Designing a minibinder against a Streptococcus McjB-domain protein

The target is the Streptococcus microcin J25-processing protein McjB C-terminal domain-containing protein: MQNTQIMINELKEIAMEFRKAIEKAIQTEEITDYNLVNFPKGCCSFVSDYLQRYLYEQGIESLYVSGEYGSGCEWYSHAWLVAYEDIIVDITGDQYQDNEGELFYDIPVYVGEEDEFHKLFKYNRPPISYSEQGINDSRSRRLKEKNNKNYNIILKYIQN

The starting binder, and first lead, is: DEIDEVIEKFKALNLSDDDLVTFESLLRQVTKDGKLSRKAKKIIEEALNNADEFEDFDELFEVVLKKVFG

Predicted starting complex, target first:
């Protein structure tokens, strides 16, 4: 097995575990706040921040990226992670599985090289390492507290 | 324009002038002719309808920006 495929398989297992933990925490109503309650819809930024922290704590550095696709009245945003320079880690792309517009994507966990979906988005900011914009990079104390609380709840469901 | 309408709704929440300028600038960067996407407009409307979920405008504003722009 090639070194890249081993890294992809490891990342995919971690990503699937993290997403399942989020789904369980919402299902059990331990996470009910507006920021996450409709996961995966409207959550890509928050969830990518949380996963970036989790990967960092596992010894895996990643970059937070975000971008936009479309124009005028029909444009969309999305955020995900890039590990190992070029491996996409995205656990919210299926927020677009029942989108009324033209954009469609139904893969709940994508780990691999850049595919046609992720190529659509033009970056709207430079990629961000964890040390530059972690969960604590917010001007709102309440949002920082919510993010830390949600992250800790998610961790609990990973271990269970 | 539609951005001006959104800004007027946020002014009713007693924003600082710096926060309003920042928010307006970001919205105009991603729109053509001052129009928001249907999805962004829906996100903003839902957040305003749930304003009691937030302690203050700084929290609401940051959450809206994260949901709209990523």
């Amino acid at each position: 097995m090639q070194n890249t495929q081993i890294m992809i398989n490891e990342l995919k297992e971690i990503a699937m575990e993290f997403r399942k933990a989020i789904e369980k925490a919402i299902q059990t109503e331990e996470i009910t706040d507006y920021n996450l309650v409709n996961f995966p819809k409207g959550c890509c930024s928050f969830v990518s921040d949380y996963l970036q922290r989790y990967l960092y704590e596992q010894g895996i550095e990643s970059l937070y990226v975000s971008g936009e696709y479309g124009s005028g009245c029909e444009w969309y945003s999305h955020a995900w992670l890039v590990a190992y320079e070029d491996i996409i880690v995205d656990i919210t792309g299926d927020q677009y599985q029942d989108n009324e517009g033209e954009l469609f994507y139904d893969i709940p966990v994508y780990v691999g090289e850049e595919d046609e979906f992720h190529k659509l988005f033009k970056y709207n900011r430079p990629p961000i390492s964890y040390s530059e914009q972690g969960i604590n990079d917010s001007r709102s104390r309440r949002l920082k507290e919510k993010n830390n609380k949600n992250y800790n709840i998610i961790l609990k469901y990973i271990q269970n | 324009d539609e951005i001006d309408e959104v800004i007027e709704k946020f002014k009713a929440l007693n924003l600082s002038d710096d926060d309003l300028v920042t928010f307006e600038s970001l919205l105009r960067q991603v729109t053509k002719d001052g129009k928001l996407s249907r999805k962004a407009k829906k996100i903003i409307e839902e957040a305003l309808n749930n304003a009691d979920e937030f302690e203050d405008f700084d929290e609401l504003f940051e959450v809206v920006l994260k949901k709209v722009f990523g």

All structures here are computed, and the effect of each sequence change is inferred from a predicted interface rather than measured.

1. Problem: Binder E55, in a loop, rests against target R142, and V68 in helix 4 against target W75. Assume E55->W and V68->Y are introduced. Is binding predicted to drop? Solution: Yes, steeply, so the lead stands. Both aromatics keep the old partners, but binder G70 loses its backbone hydrogen bond to target R125. Lost charge beside the arginine or extra bulk at 68 could be responsible.

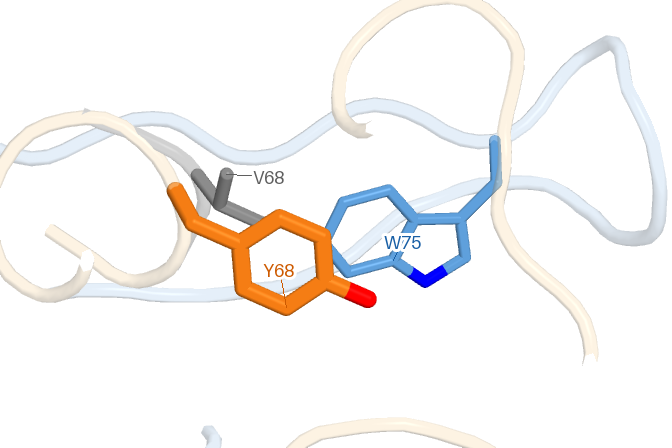
Binder V68->Y beside target W75, with the old side chain gray, the new one orange and the target blue. Each close-up shows one of several predicted models, with close polar atoms joined by dashes; the text goes by what most predictions agree on, which may be fewer bonds.

2. Problem: In binder helix 3, R38 forms a salt bridge with target E74, and E46 grazes target Y34. D58 in helix 4 brushes target R139 and S140. Is the predicted effect of R38->S, E46->L and D58->Y on affinity positive, negative or null? Solution: Negative, and they are dropped. Binder L46 settles against target Y34, but A47 loses its backbone bond to that tyrosine, and S38 offers target E74 only a hydrogen bond. Giving up the charge pair may contribute.

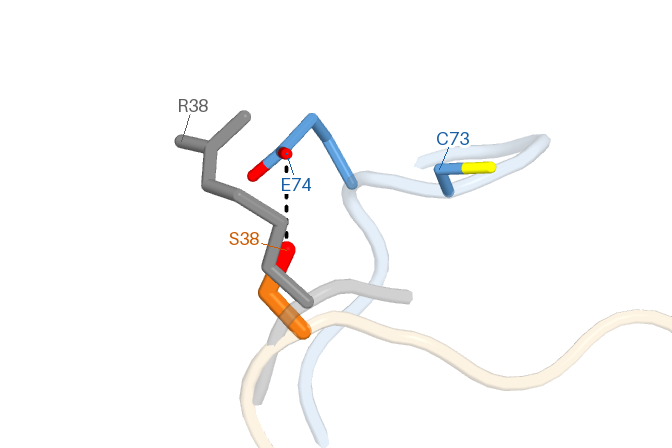
Binder R38->S with target C73 and E74.

3. Problem: Binder E53 in helix 3 bonds through its backbone to target K146, while V63 in helix 4 nestles among target Y34, N35, F46 and L143. Are E53->K and V63->S expected to favour binding? Solution: No, they are unfavourable, and the current lead stays. Binder K53 keeps the backbone bond, but S63 trades its packing for a hydrogen bond to target N35. Serine is probably too small and polar for this largely hydrophobic patch.

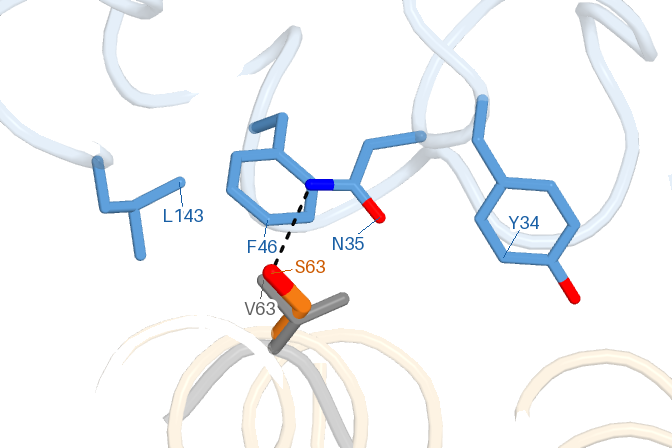
Binder V63->S among target Y34, N35, F46 and L143.

4. Problem: Binder loop residue S37 lies against target C73 and W75, bonding to the latter's backbone. Binder E46 grazes target Y34, and V68 meets target W75. With S37->W, E46->W and V68->W, is binding predicted to fall? Solution: Yes, sharply, and none is kept. The binder can no longer be placed reliably, so its contacts are unknown. Three tryptophans may simply be too bulky.

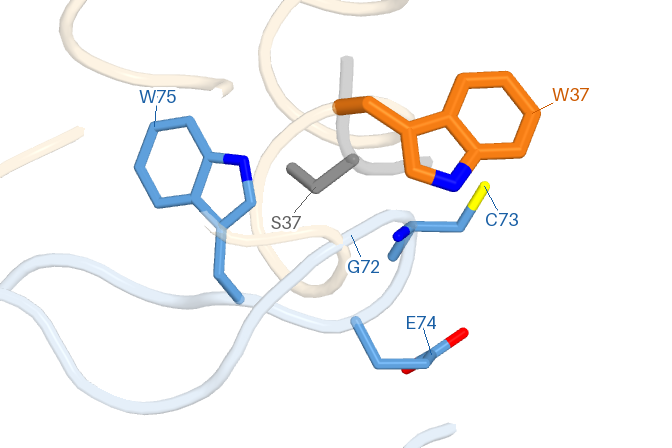
Binder S37->W, laid onto the earlier design's pose, near target G72, C73, E74 and W75.

5. Problem: Binder V30 in helix 2 just reaches target W75, and N50 in helix 3 leans on target Y34. Is the modelled effect of V30->Q and N50->V on affinity positive, negative or null? Solution: Positive, and this becomes the current lead. Binder Q30 now lies against target W75, V50 stays on target Y34, and K39 gains a hydrogen bond to target S77. Longer reach at 30 may help, though neither replacement is tested alone.

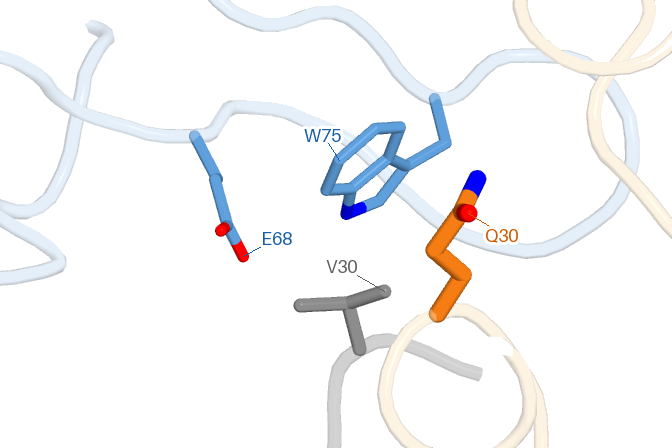
Binder V30->Q with target E68 and W75.

6. Problem: Binder loop residue K32 has no lasting partner, and nearby L36 skims target G72 and C73. K39 in binder helix 3 hydrogen bonds to target S77 and Y96. Are K32->R, L36->I and K39->F predicted to favour binding? Solution: No, they are highly unfavourable and are discarded. No dependable arrangement of the complex emerges. Phenylalanine cannot supply lysine's side-chain hydrogen bonds, which is one plausible cause.

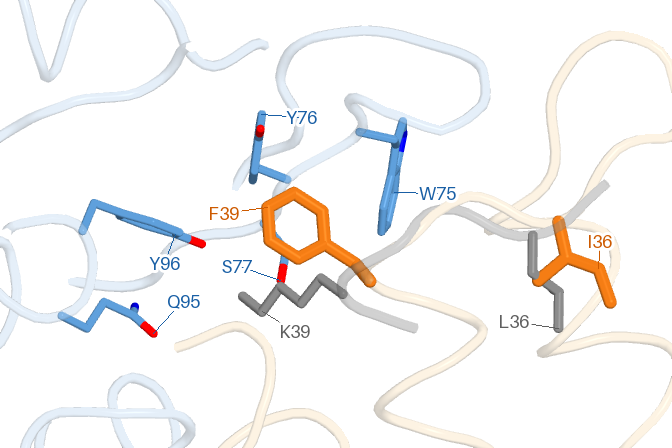
Binder K39->F and L36->I, laid onto the earlier design's pose, with target W75, Y76, S77, Q95 and Y96.

7. Problem: Binder E53 now bonds to the backbone of target Y34, and V63 fills its hydrophobic patch. K67 in binder helix 4 lies along target Y34, N35 and F46, bonding to the N35 and G42 backbones. Given E53->Y, V63->T and K67->N, is binding predicted to drop? Solution: Yes, greatly, so the lead holds. Binder Y53 has no stable partner, T63 retains only target Y34, and N67 makes glancing contacts. The helix 4 replacements probably lack the hydrophobic surface and reach this site needs.

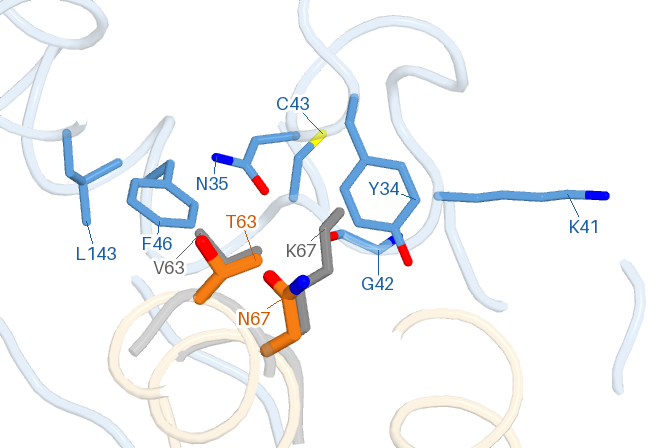
Binder K67->N and V63->T near target Y34, N35, G42, F46 and L143.

8. Problem: Binder loop residue K35 has no persistent contact, while E46 and V50 both rest on target Y34. Is the computed effect of K35->E, E46->D and V50->N on affinity positive, negative or null? Solution: Positive, and all three are carried forward. Binder D46 adds a hydrogen bond to target Y34, the restored N50 leans on that ring, and A47 regains its backbone bond to it. Binder E35 remains unengaged. Better polar contact around the tyrosine is a likely explanation.

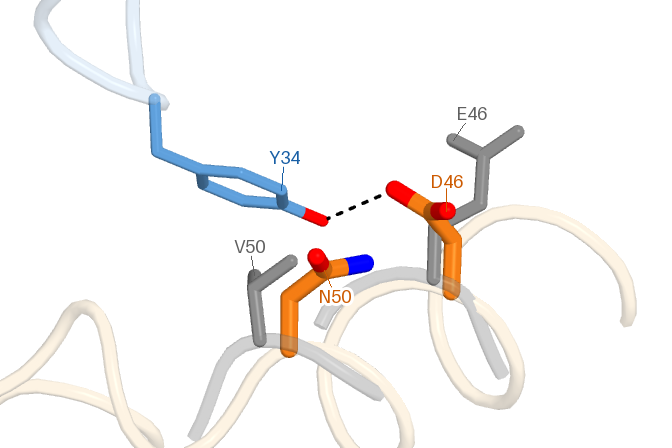
Binder E46->D and V50->N around target Y34.

9. Problem: In binder helix 4, F61 brushes target R139, while F69 sits against target W75 and bonds through its backbone to target N124. Would F61->E and F69->L be expected to favour binding? Solution: No, they are strongly unfavourable and are left behind. Binder E61 gains a salt bridge to target R139 as binder D19 loses its own, and L69 slips off target W75. One charge pair seems merely to displace another while aromatic packing is lost.

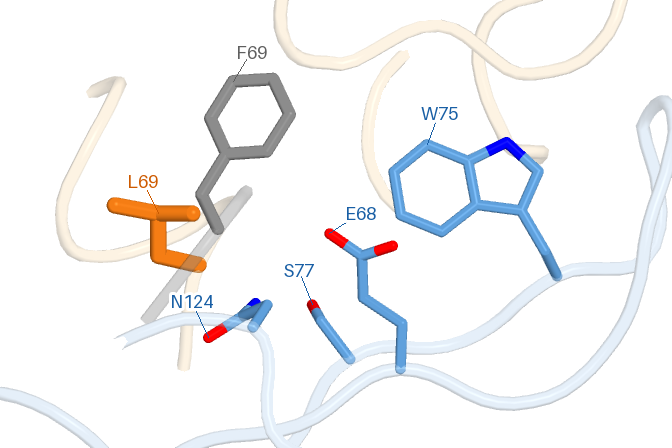
Binder F69->L with target E68, W75, S77 and N124.

10. Problem: Binder R38 pairs with target E74, touches target E100 and shares a backbone bond with target C73. Binder F61 skims target R139. Is the predicted effect of R38->N and F61->E on affinity positive, negative or null? Solution: Negative, leaving the lead unchanged. Binder N38 keeps only the backbone bond, E61 finds no steady partner, and D19 loses target R139. The missing salt bridges may explain the decline.

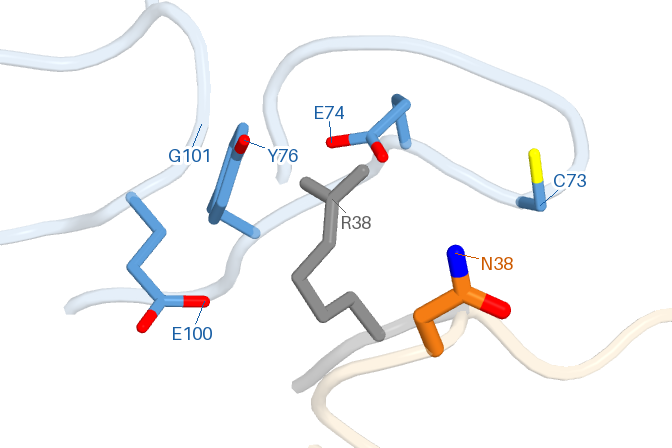
Binder R38->N near target C73, E74, Y76, E100 and G101.

11. Problem: Binder E62 in helix 4 hydrogen bonds to target S138 and the R139 backbone, and touches target L143. Binder F69 rests on target W75. Assume E62->W and F69->N are made. Is binding predicted to weaken? Solution: Yes, severely, and neither is kept. Binder W62 lies against target R139 without the old bonds, and N69 leaves target W75 and N124. Both sites appear mismatched, with a ring facing a polar loop and an amide replacing aromatic packing.

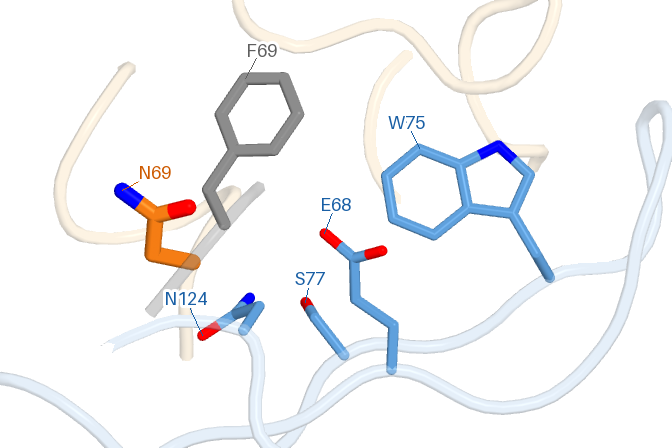
Binder F69->N with target E68, W75, S77 and N124.

12. Problem: Binder R38 pairs with target E74, L60 in helix 4 has no regular target contact, and F69 meets target W75. Are R38->N, L60->I and F69->L predicted to favour binding? Solution: No, they are unfavourable, so the lead remains. Binder N38 swaps the salt bridge for a hydrogen bond, and L69 holds target N124 through its backbone but loses the tryptophan. Either loss could matter.

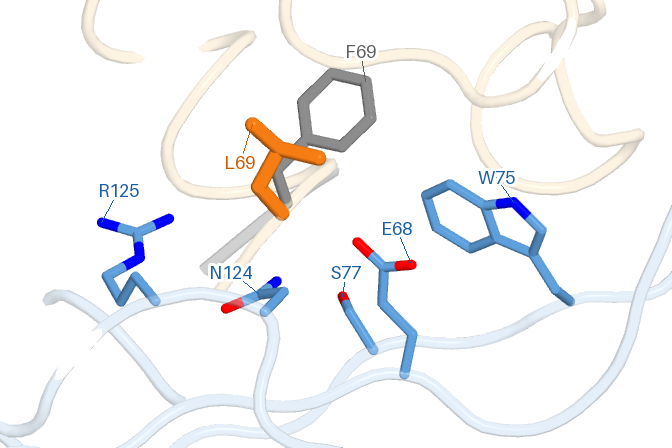
Binder F69->L near target E68, W75, S77, N124 and R125.

13. Problem: Binder Q30 lies against target W75 and shares a backbone bond with target G72, while F57 in binder helix 4 has no lasting target contact. Is the modelled effect of Q30->I and F57->I on affinity positive, negative or null? Solution: Positive, and both enter the current lead. Binder I30 keeps the tryptophan but loses the backbone bond, and I57 stays unengaged. The contacts do not explain the gain, although nonpolar isoleucine may suit the ring better.

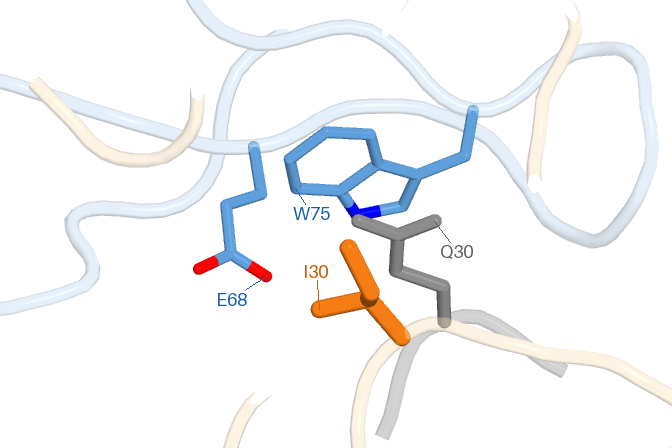
Binder Q30->I beside target E68 and W75.

14. Problem: Binder A47 in helix 3 bonds through its backbone to target Y34, E53 contacts target Y34 and K146, and F69 meets target W75. With A47->I, E53->K and F69->L, is binding predicted to drop? Solution: Yes, heavily, and the lead stands. Binder I47 exchanges its bond for packing, while K53 and L69 keep their partners. Elsewhere, binder D19, I30 and E59 lose target R139, W75 and S140 respectively, suggesting a wider shift.

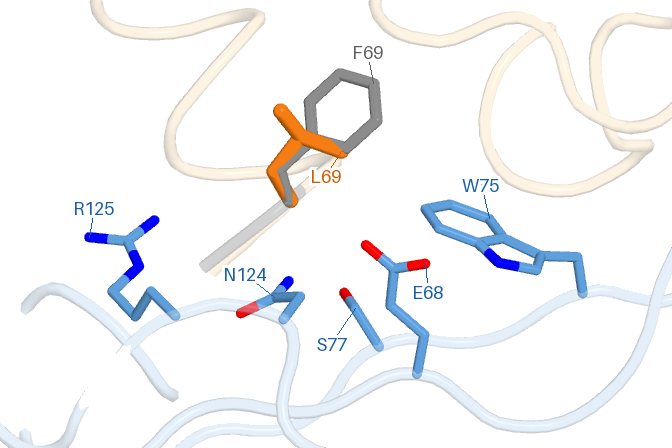
Binder F69->L among target E68, W75, S77, N124 and R125.

15. Problem: Binder A47 again starts bonded to target Y34, and F69 against target W75. Are A47->I and F69->L alone expected to favour binding? Solution: No, they are unfavourable and are dropped, though the decline is smaller than in round 14. Binder I47 and L69 make the same contacts as there. The comparison points to E53->K as an added cost in that round, perhaps through repulsion from target K146.

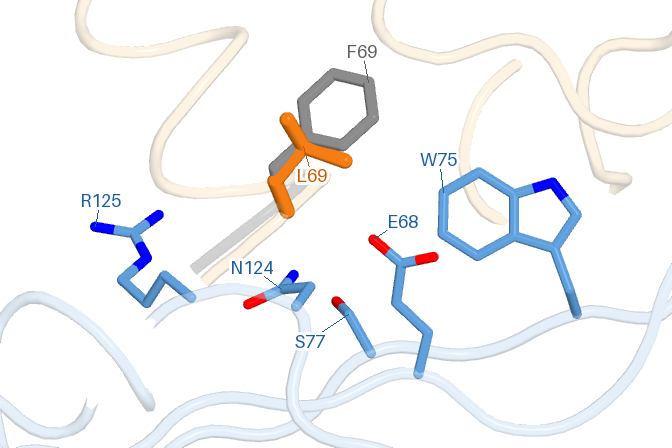
Binder F69->L with target W75 and nearby E68, S77, N124 and R125.

16. Problem: Binder K32 grazes target G72, and E62 bonds to target S138 and the R139 backbone while touching target L143. Suppose K32->Q and E62->D are introduced. Is binding predicted to fall? Solution: Yes, steeply, so both are discarded. Binder Q32 only brushes target E68 and W75. Binder D62 forms a salt bridge with target R139 and bonds to the S140 backbone, but leaves S138 and L143, and binder D19 loses its salt bridge. With charge preserved at 62, glutamate's extra length probably matters.

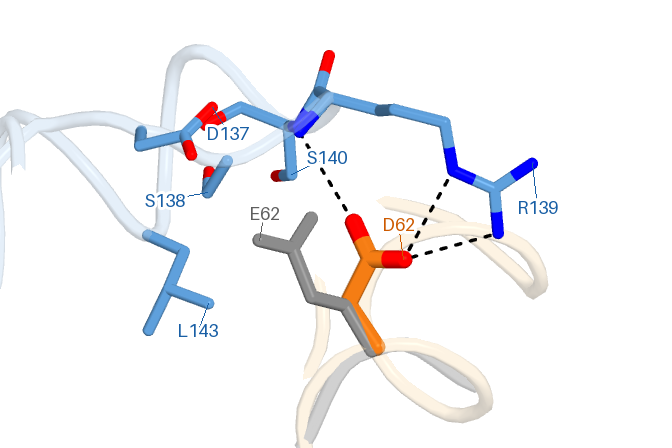
Binder E62->D near target D137, S138, R139, S140 and L143.

17. Problem: Binder R38 forms its salt bridge with target E74, and F69 rests on target W75. Is the predicted effect of R38->N and F69->L on affinity positive, negative or null? Solution: Negative, and neither is adopted. Binder N38 hydrogen bonds to target E74 and L69 still meets target W75, but binder I30 loses that ring and K67 loses target F46. A neutral amide and a smaller hydrophobe seem to be weaker substitutes.

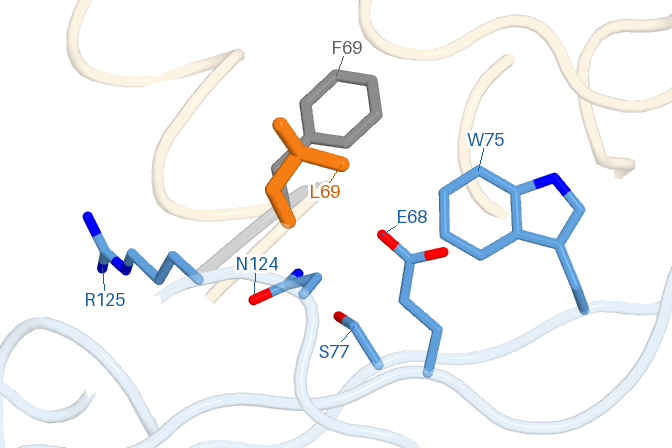
Binder F69->L beside target E68, W75, S77, N124 and R125.

The best design comes from round 13 and is: DEIDEVIEKFKALNLSDDDLVTFESLLRQITKDGELSRKAKKIIEDALNNADEFEDIDELFEVVLKKVFG

It differs from the start by V30->I, K35->E, E46->D and F57->I. Its interface is modelled with confidence, and it is predicted to bind far better than the starting binder.

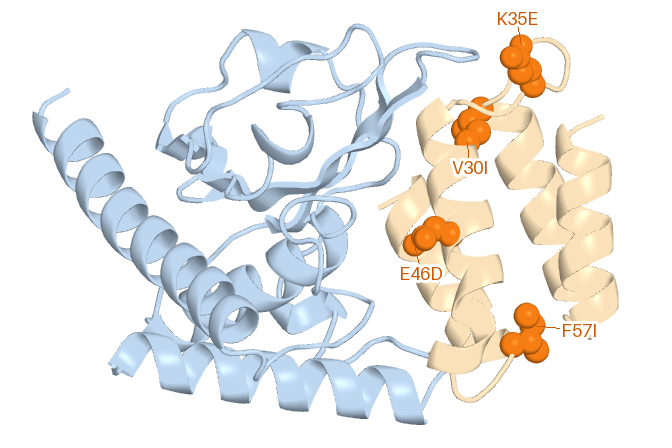
The final complex, with the target pale blue, the binder pale orange and side chains that differ from the start as orange spheres.

Because replacements come in groups, the preferences at single positions are inferences. Around target W75, the predictions favour hydrophobic binder side chains: isoleucine at 30, compact valine at 68 and aromatic phenylalanine at 69. Near target F46 they favour nonpolar binder V63 and the long side chain of K67, while target Y34 suits binder D46, A47 and N50. The favoured polar anchors are binder R38 for target E74, binder K39 for target Q95 and Y96, and binder E62 for target S138 and the R139 backbone. Binder D19, E59 and K66 also form salt bridges, though none is varied.

The predictions argue against crowding binder positions 37 and 68 with large rings, putting a small polar residue at 63, shortening 62 or 67, removing the charge at 38 or 39, or placing lysine at 53. Every variant that gives up binder F69 fares worse, even when the new side chain still reaches target W75.